Student: How does a nanobody grip a mostly helical surface where hydrophobic side chains lie among acids, amides and lysines, all costly to strip of water? That is the problem posed by this lysozyme inhibitor LprI-like N-terminal domain-containing protein from Enterobacterales.

Target: MKLFLFSIVFASFISSAANDNYSQIDELCRKNNPDINNSVVMGCADSASDDAKKSINESYKQIIRLIKSRYENDPDTANNELTRFELAQKSWLAYRENWCDSQGFLIGSPMYSICRMDENIARADALSDYFEHLTQ

Starting nanobody: EVQLVESGGGLVQPGGSLTLSCAASGFTSPLYVDAWYRQAPGKKRELVAAIFLGGGTIYMDSVKGRFTISRDNAKNSVYLQMNSLRAEDTAVYYCARLPLGPRPGFSWGQGTLVTVSS

In silico complex, binder last:
């Protein structure tokens, strides 16, 4: 209970940035008209989410390739770092699914898609920025 | 910051066609949506069409079936093909790019005027 509430407080700062993403998609798709069909909002969120997932996958592959190249002559380090990075991504996926299913269930049906859009966009940005930093 | 330059506006008769072009430069966000908005005199700027990086599209109901948004990634350009134009389509058309992420903000072009008149 307390640990879950503590995590929610830290996610509030992340969720605040993610809330801006919902407003932008709603403005983009239907001009902030809450009377418009929730399935239209979910469709826009799903399209943005699909784009973000493609970016996540591309950045993930780029970072994997970078680790293999950088530690080409040190396979123990390469394997350790690849394992750590893969586990980080798997853990984030598990977090996203459980967090967004909880929000969708407790808040309502557009939130299943909106939560995933927000998480996917944030992860795509984080991985893209990380790769750019690594190549500097 | 991305810079957006629209072209292709002009005077056209009802039932005519125009192609609007928007050339983008300078912006490096990995995730964004490109859109066309329009503003008729005395009215709020309204979304006309949008295109996602994966090819998903959105159209306002009054233009669906008549307008087509497309993108050429190699040229970093966005197009709006407008067919079967009506007097109600008269407006200044703006290209916009909405970056997705923690520091979002629209980038706007200067606009191109489309006049549909007999």
């Amino acid at each position: 209970m307390k640990l879950f509430l503590f995590s929610i407080v830290f996610a509030s700062f992340i969720s605040s940035a993610a809330n801006d993403n919902y407003s932008q998609i709603d403005e983009l798709c239907r001009k902030n008209n809450p009377d418009i069909n929730n399935s239209v909002v979910m469709g826009c969120a799903d399209s943005a989410s699909d784009d973000a997932k493609k970016s996540i996958n591309e950045s993930y592959k780029q970072i994997i390739r970078l680790i293999k190249s950088r530690y080409e002559n040190d396979p123990d380090t390469a394997n350790n770092e690849l394992t750590r990075f893969e586990l980080a991504q798997k853990s984030w996926l598990a977090y996203r699914e459980n967090w967004c299913d909880s929000q969708g269930f407790l808040i309502g049906s557009p939130m299943y898609s909106i939560c995933r859009m927000d998480e996917n966009i944030a992860r795509a940005d984080a991985l893209s920025d990380y790769f750019e930093h690594l190549t500097q | 910051e991305v810079q957006l330059v629209e072209s292709g506006g002009g005077l056209v008769q009802p039932g005519g066609s125009l192609t609007l072009s928007c050339a983008a430069s300078g912006f490096t966000s990995p995730l964004y949506v490109d859109a066309w908005y329009r503003q008729a005199p005395g009215k709020k700027r309204e979304l006309v069409a949008a295109i996602f990086l994966g090819g998903g599209t959105i159209y306002m109901d009054s233009v669906k079936g008549r307008f087509t948004i497309s993108r050429d990634n190699a040229k970093n350009s966005v197009y709006l093909q407008m067919n079967s134009l009506r007097a109600e389509d008269t407006a200044v058309y703006y290209c916009a790019r909405l970056p997705l992420g923690p520091r979002p903000g629209f980038s706007w072009g200067q606009g191109t005027l489309v006049t549909v008149s007999s």

Tutor: Every structure and outcome here reflects a prediction of the interface rather than a laboratory measurement. Numbering is sequential along each chain, not an antibody scheme.

Student: What do Pro30Arg in CDR1 and Leu53Ser and Ile58Asn in CDR2 do?

Tutor: The variant is predicted to bind far worse than the start, with no reliable placement. Originally, Pro30 grazes target Ser128, while Leu53 and Ile58 rest against target Asp51 and Cys44, respectively. Polar replacements may weaken that packing.

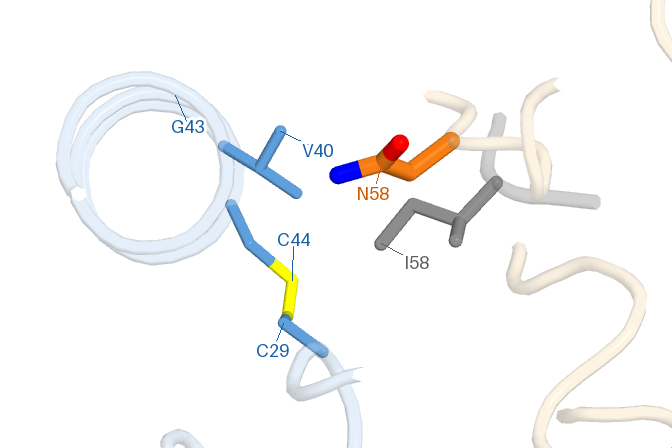
Ile58Asn near target Val40 and Cys44, with the old side chain gray, the new one orange and target residues blue. The close-ups each come from a single predicted structure, whose polar contacts are dashed; the discussion ignores those that don't recur across predictions.

Student: What about Phe52Asn in CDR2, with Leu100Glu and Gly101Leu in CDR3?

Tutor: Predicted binding is much worse, and the arrangement is uncertain. In the start, Phe52 covers target Ser47 and Ala48, and Leu100 meets target Ile121, which Gly101 skims. Losing two hydrophobic side chains is a plausible cause.

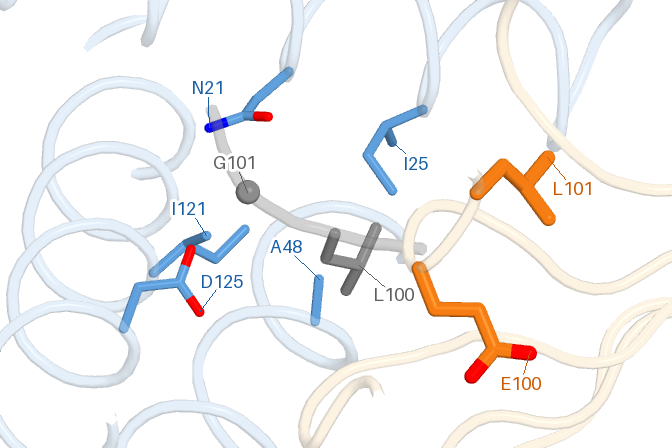
Leu100Glu and Gly101Leu near target Asn21, Ile25 and Ile121.

Student: And Leu100Arg alone?

Tutor: It is predicted to bind far worse, without a dependable pose. This isolates position 100, suggesting that a charged group is a poor substitute for leucine against target Ile121.

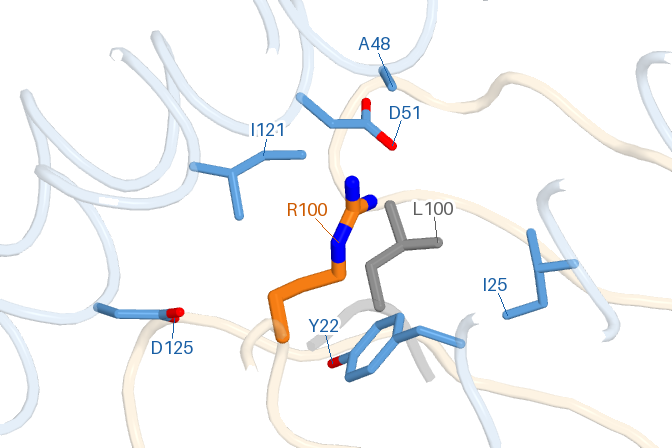
Leu100Arg near target Ile25, Ile121 and Asp125.

Student: How do Pro30Lys, Leu53Gln and Ile58Phe fare?

Tutor: This variant is predicted to bind better and becomes the current lead. Phe58 spans target Gly43 as well as Cys44, Gln53 keeps the backbone hydrogen bond to target Asp51 but loses the packing, and Lys30 only brushes the surface. Leu100 gains target Ala48, while Pro102 eases off target Asp125. The broader ring may help, but its contribution isn't isolated.

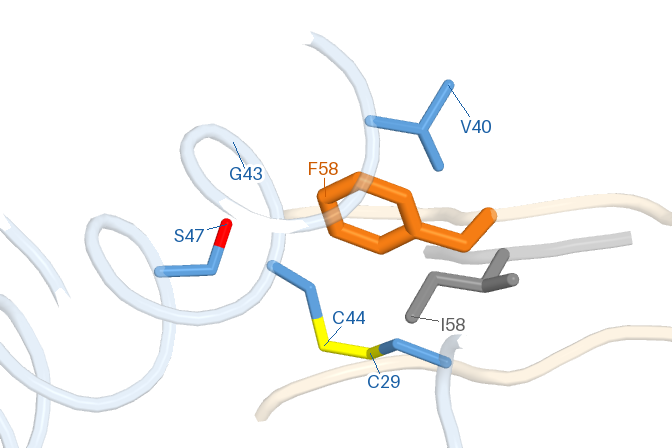
Ile58Phe near target Val40, Gly43 and Cys44.

Student: What happens with Pro99Tyr, Leu100Trp and Gly101His in CDR3?

Tutor: Binding is predicted to be far worse than the lead's, with no trustworthy pose. In the lead, Pro99 grazes target Gln24, Leu100 fits against target Ala48 and Ile121, and Gly101's backbone bonds to target Asn21. Three aromatic rings may overcrowd this stretch.

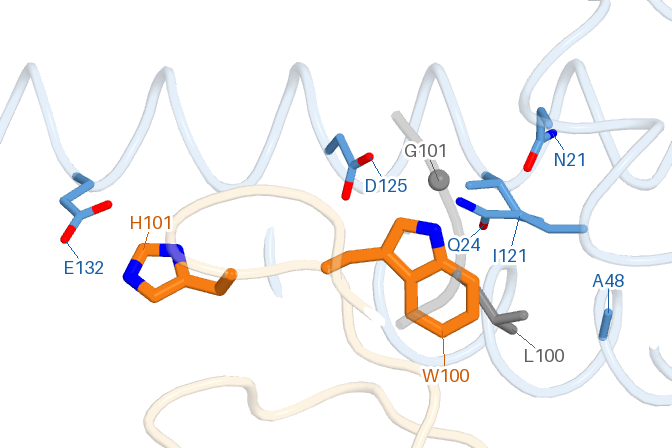
Leu100Trp and Gly101His near target Asn21, Ala48 and Ile121.

Student: And Ala35Val in CDR1, with Gly54Ser and Phe58Leu in CDR2?

Tutor: That variant is predicted to bind worse. Ser54 adds a hydrogen bond to target Asp51, Leu58 keeps target Cys44 but loses Gly43, and position 35 stays marginal. The nanobody shifts, gaining packing against target Ile25 and Gln24 but breaking Gly101's bond. The losses apparently outweigh the gains.

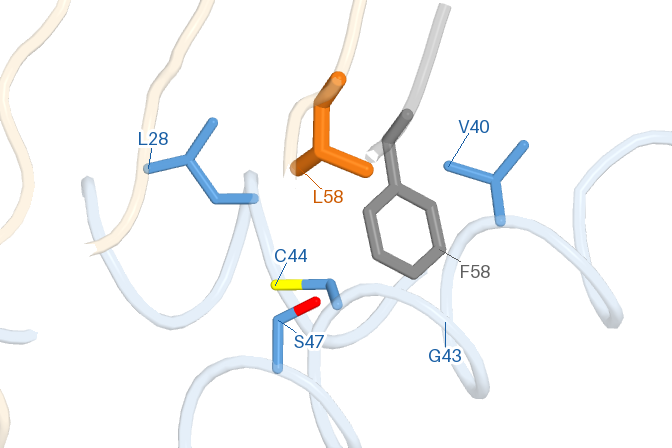
Phe58Leu near target Gly43 and Cys44.

Student: What of Gly54Thr, with Pro99Asp and Gly105Tyr in CDR3?

Tutor: Predicted binding is better, so all three enter the current lead. Thr54 retains the backbone bond to target Asp51, adds another hydrogen bond to it, and nestles against target Asp51 and Lys54. Leu100 trades target Ala48 for Asn21 and Ile25. Threonine's hydroxyl and methyl offer a likely explanation, although Asp99 and Tyr105, which lack steady contacts, could shape the loop.

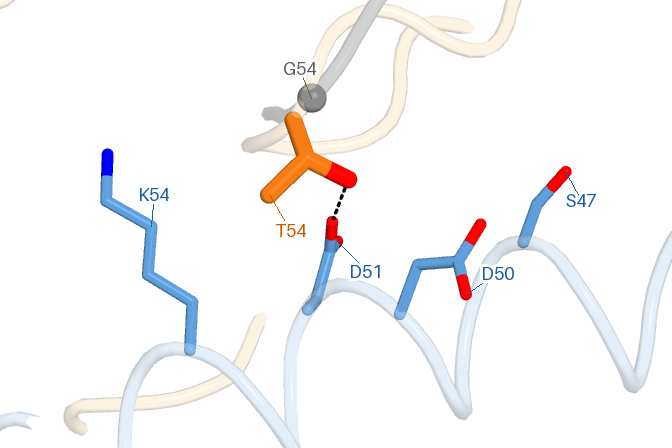
Gly54Thr near target Asp51 and Lys54.

Student: What does Leu98Lys do in CDR3?

Tutor: It is predicted to bind far worse. Leucine touches target Gln24 and Leu28, whereas lysine keeps only Gln24, and Pro104's backbone bond to target Asn19 disappears. Despite some new packing elsewhere, a charge seems ill suited beside that hydrophobic leucine.

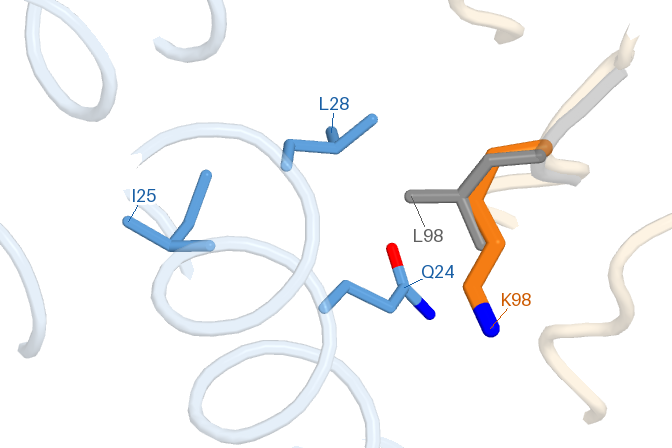
Leu98Lys near target Gln24, Ile25 and Leu28.

Student: How about Lys30Asn and Val33His in CDR1, plus Pro102Tyr in CDR3?

Tutor: The prediction is much worse binding, with no clear docking position. In the lead, Lys30 meets target Ser128, Val33 meets target Leu28, and Pro102 skims target Asp125. Polar histidine may suit Leu28 poorly, but any of the three could be responsible.

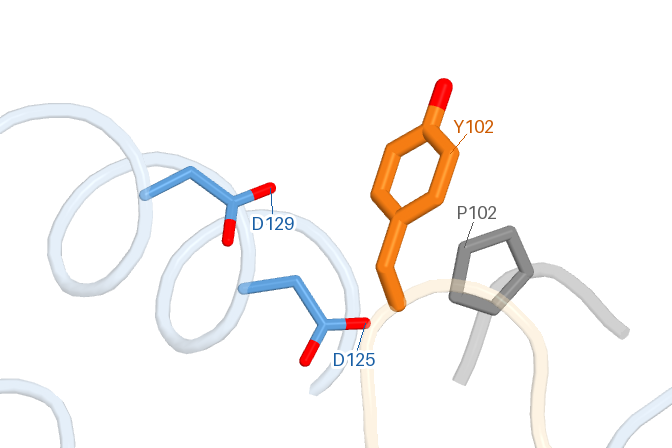
Pro102Tyr near target Asp125 and Asp129.

Student: And Val33Ile by itself?

Tutor: It is predicted to bind better and is carried forward. Isoleucine still meets target Leu28, and its extra carbon may improve the fit. In the framework, Tyr37 gains a hydrogen bond to that leucine's backbone and contact with target Lys31, while Leu47 exchanges target Asn32 for Cys29. Phe52 loses target Ile25.

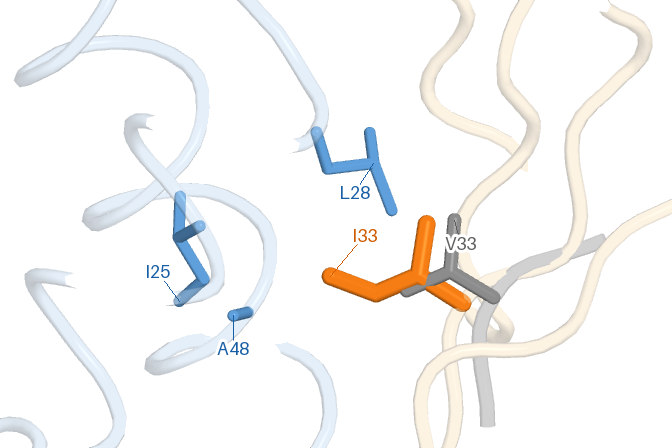
Val33Ile near target Ile25, Leu28 and Ala48.

Student: What follows from Leu31Val, Phe52Leu and Pro102Ile, one in each CDR?

Tutor: This combination is predicted to bind far worse and cannot be placed confidently. The lead's Leu31 reaches target Asp51, Ala52 and Ile121, and Phe52 covers target Cys44, Ser47 and Ala48, while Pro102 is peripheral. Smaller side chains at 31 and 52 may leave gaps.

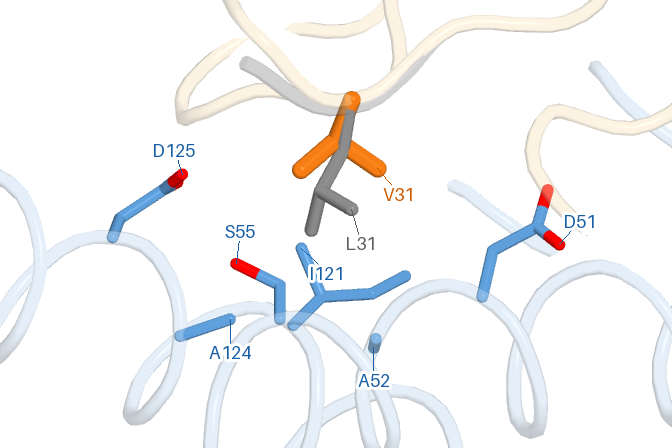
Leu31Val near target Asp51, Ala52 and Ile121.

Student: And Gly101Arg, Pro102Gly and Phe106Met in CDR3?

Tutor: Far worse binding is predicted. In a shifted pose, Arg101 bonds to target Ser128 in place of glycine's bond to Asn21, and Gly102's backbone bonds to target Asp125. Phe106 covers target Gln24, Glu27 and Leu28, but methionine merely grazes Gln24. The new bonds apparently cannot repay the lost packing.

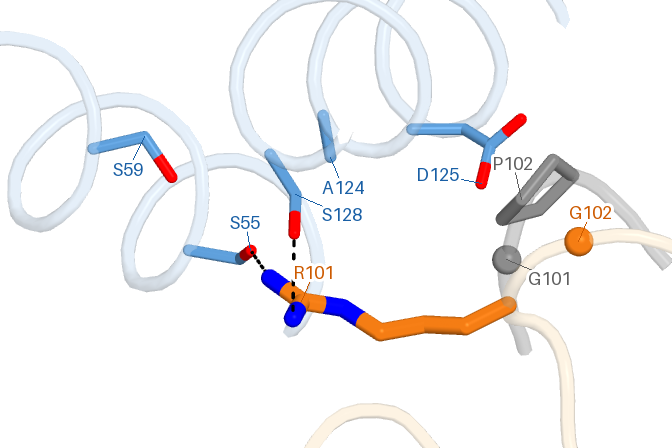
Gly101Arg and Pro102Gly near target Asp125 and Ser128.

Student: What about Phe106Arg alone?

Tutor: It is predicted to bind much worse. Arginine forms a hydrogen bond to target Gln24 and a salt bridge with target Glu27, but loses Leu28. The pose moves, and Tyr37 loses target Leu28 and Lys31. Such polar pairs compete with water, so they may be worth less than the ring's packing.

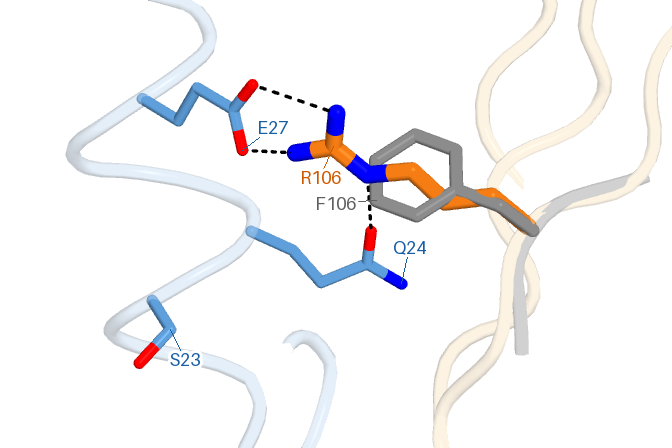
Phe106Arg near target Gln24 and Glu27.

Student: How does Phe58Leu do with Gly101Ala and Pro104Ala in CDR3?

Tutor: Modelled binding is far worse. Position 58 moves from target Val40 to Cys29, and Ala101 touches target Asp125 instead of bonding to Asn21. Pro104 lies across target Asn19, Asp20, Asn21 and Gln24, but alanine keeps only Gln24. Glycine's flexibility and proline's rigidity may both support this loop's shape.

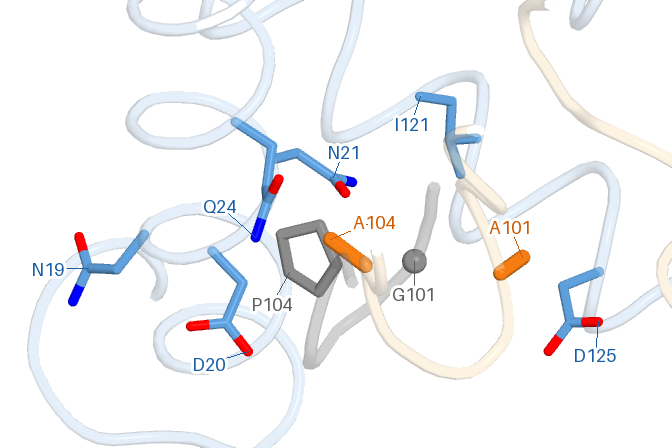
Pro104Ala and Gly101Ala near target Asn19, Asn21, Gln24 and Asp125.

Student: And Lys30Tyr?

Tutor: That substitution is predicted to make binding far worse, leaving no reliable pose. In the current lead, Lys30 forms a salt bridge with target Glu132, which tyrosine cannot. Since the start docks with proline here, the ring's bulk may matter too.

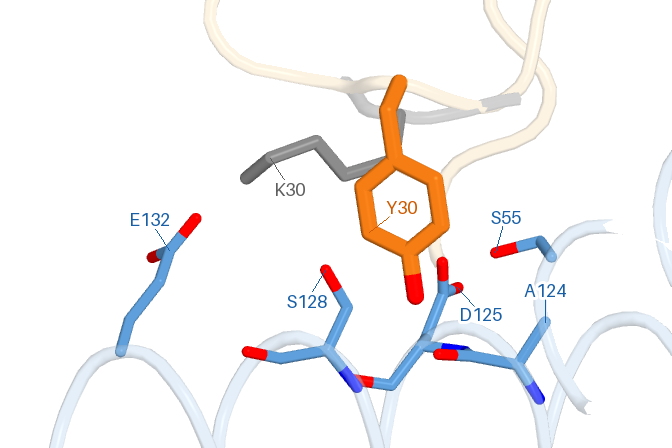
Lys30Tyr near target Ser128 and Glu132.

Student: What do Phe52Tyr, Gln53Leu and Leu100Val do together?

Tutor: The variant is predicted to bind far worse, and its placement is unresolved. Tyrosine brings a hydroxyl to where Phe52 meets target Cys44, Ser47 and Ala48, and valine may fall short of target Asn21, Ile25 and Ile121. Leu53 already sits against target Asp51 in the start, making it a weaker suspect.

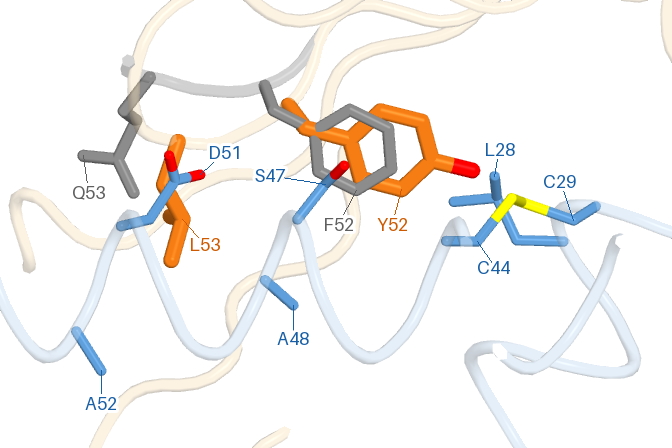
Phe52Tyr and Gln53Leu near target Cys44, Ala48 and Asp51.

Student: How about Ala50Leu in CDR2?

Tutor: Predicted binding becomes much worse. Leucine presses against target Leu28, which alanine hardly reaches, but Tyr37's hydrogen bond and Leu47's contact with target Cys29 vanish. The added bulk may wedge the framework away.

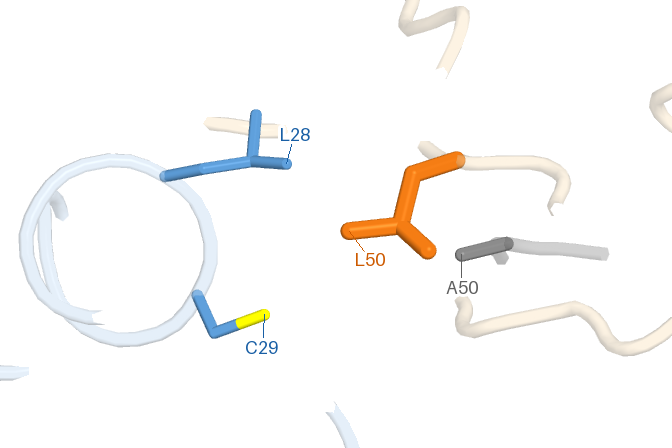
Ala50Leu near target Leu28 and Cys29.

Student: And Leu98Asn, Arg103Ser and Pro104Leu in CDR3?

Tutor: This variant is predicted to bind far worse, with no convincing pose. The lead's Leu98 covers target Gln24, Ile25 and Leu28, and Pro104 fits around target Asn21, whereas Arg103 only brushes target Asn19. Disturbed packing at 98 and 104 seems the likelier cause.

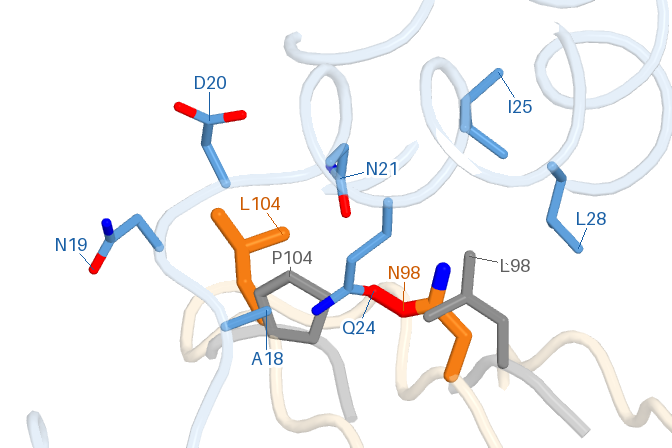
Pro104Leu and Leu98Asn near target Asn21, Gln24 and Leu28.

Student: Which design is best overall?

Tutor: The lead carrying Pro30Lys, Val33Ile, Leu53Gln, Gly54Thr, Ile58Phe, Pro99Asp and Gly105Tyr. It is predicted to bind far better than the start, with a confidently modelled interface.

Final nanobody: EVQLVESGGGLVQPGGSLTLSCAASGFTSKLYIDAWYRQAPGKKRELVAAIFQTGGTFYMDSVKGRFTISRDNAKNSVYLQMNSLRAEDTAVYYCARLDLGPRPYFSWGQGTLVTVSS

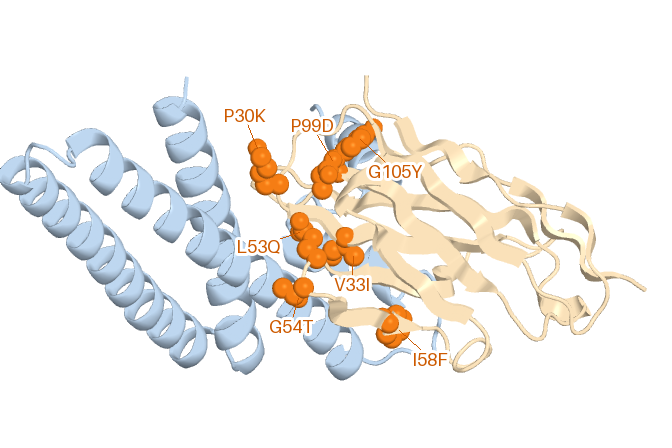
The final complex, with the target pale blue, the binder pale orange and side chains differing from the start as orange spheres.

Student: So what does this target want from a binder?

Tutor: The predictions favor closely fitted hydrophobic side chains: Ile33, Leu98 and Phe106 around target Leu28, and Leu100 against target Ile25 and Ile121. Leu31, Phe52 and Phe58 extend that packing, and Gly101 and Pro104 fit around target Asn21, though these five are varied only in combinations.

The favored polar contacts are Lys30 with target Glu132, Tyr37 with target Leu28's backbone, and Thr54's hydroxyl plus the backbone at 53 and 54 with target Asp51. The predictions argue against positive charge at binder positions 98, 100 and 106, tyrosine at 30 and bulk at 50, and against gaining a polar bond at the expense of existing packing.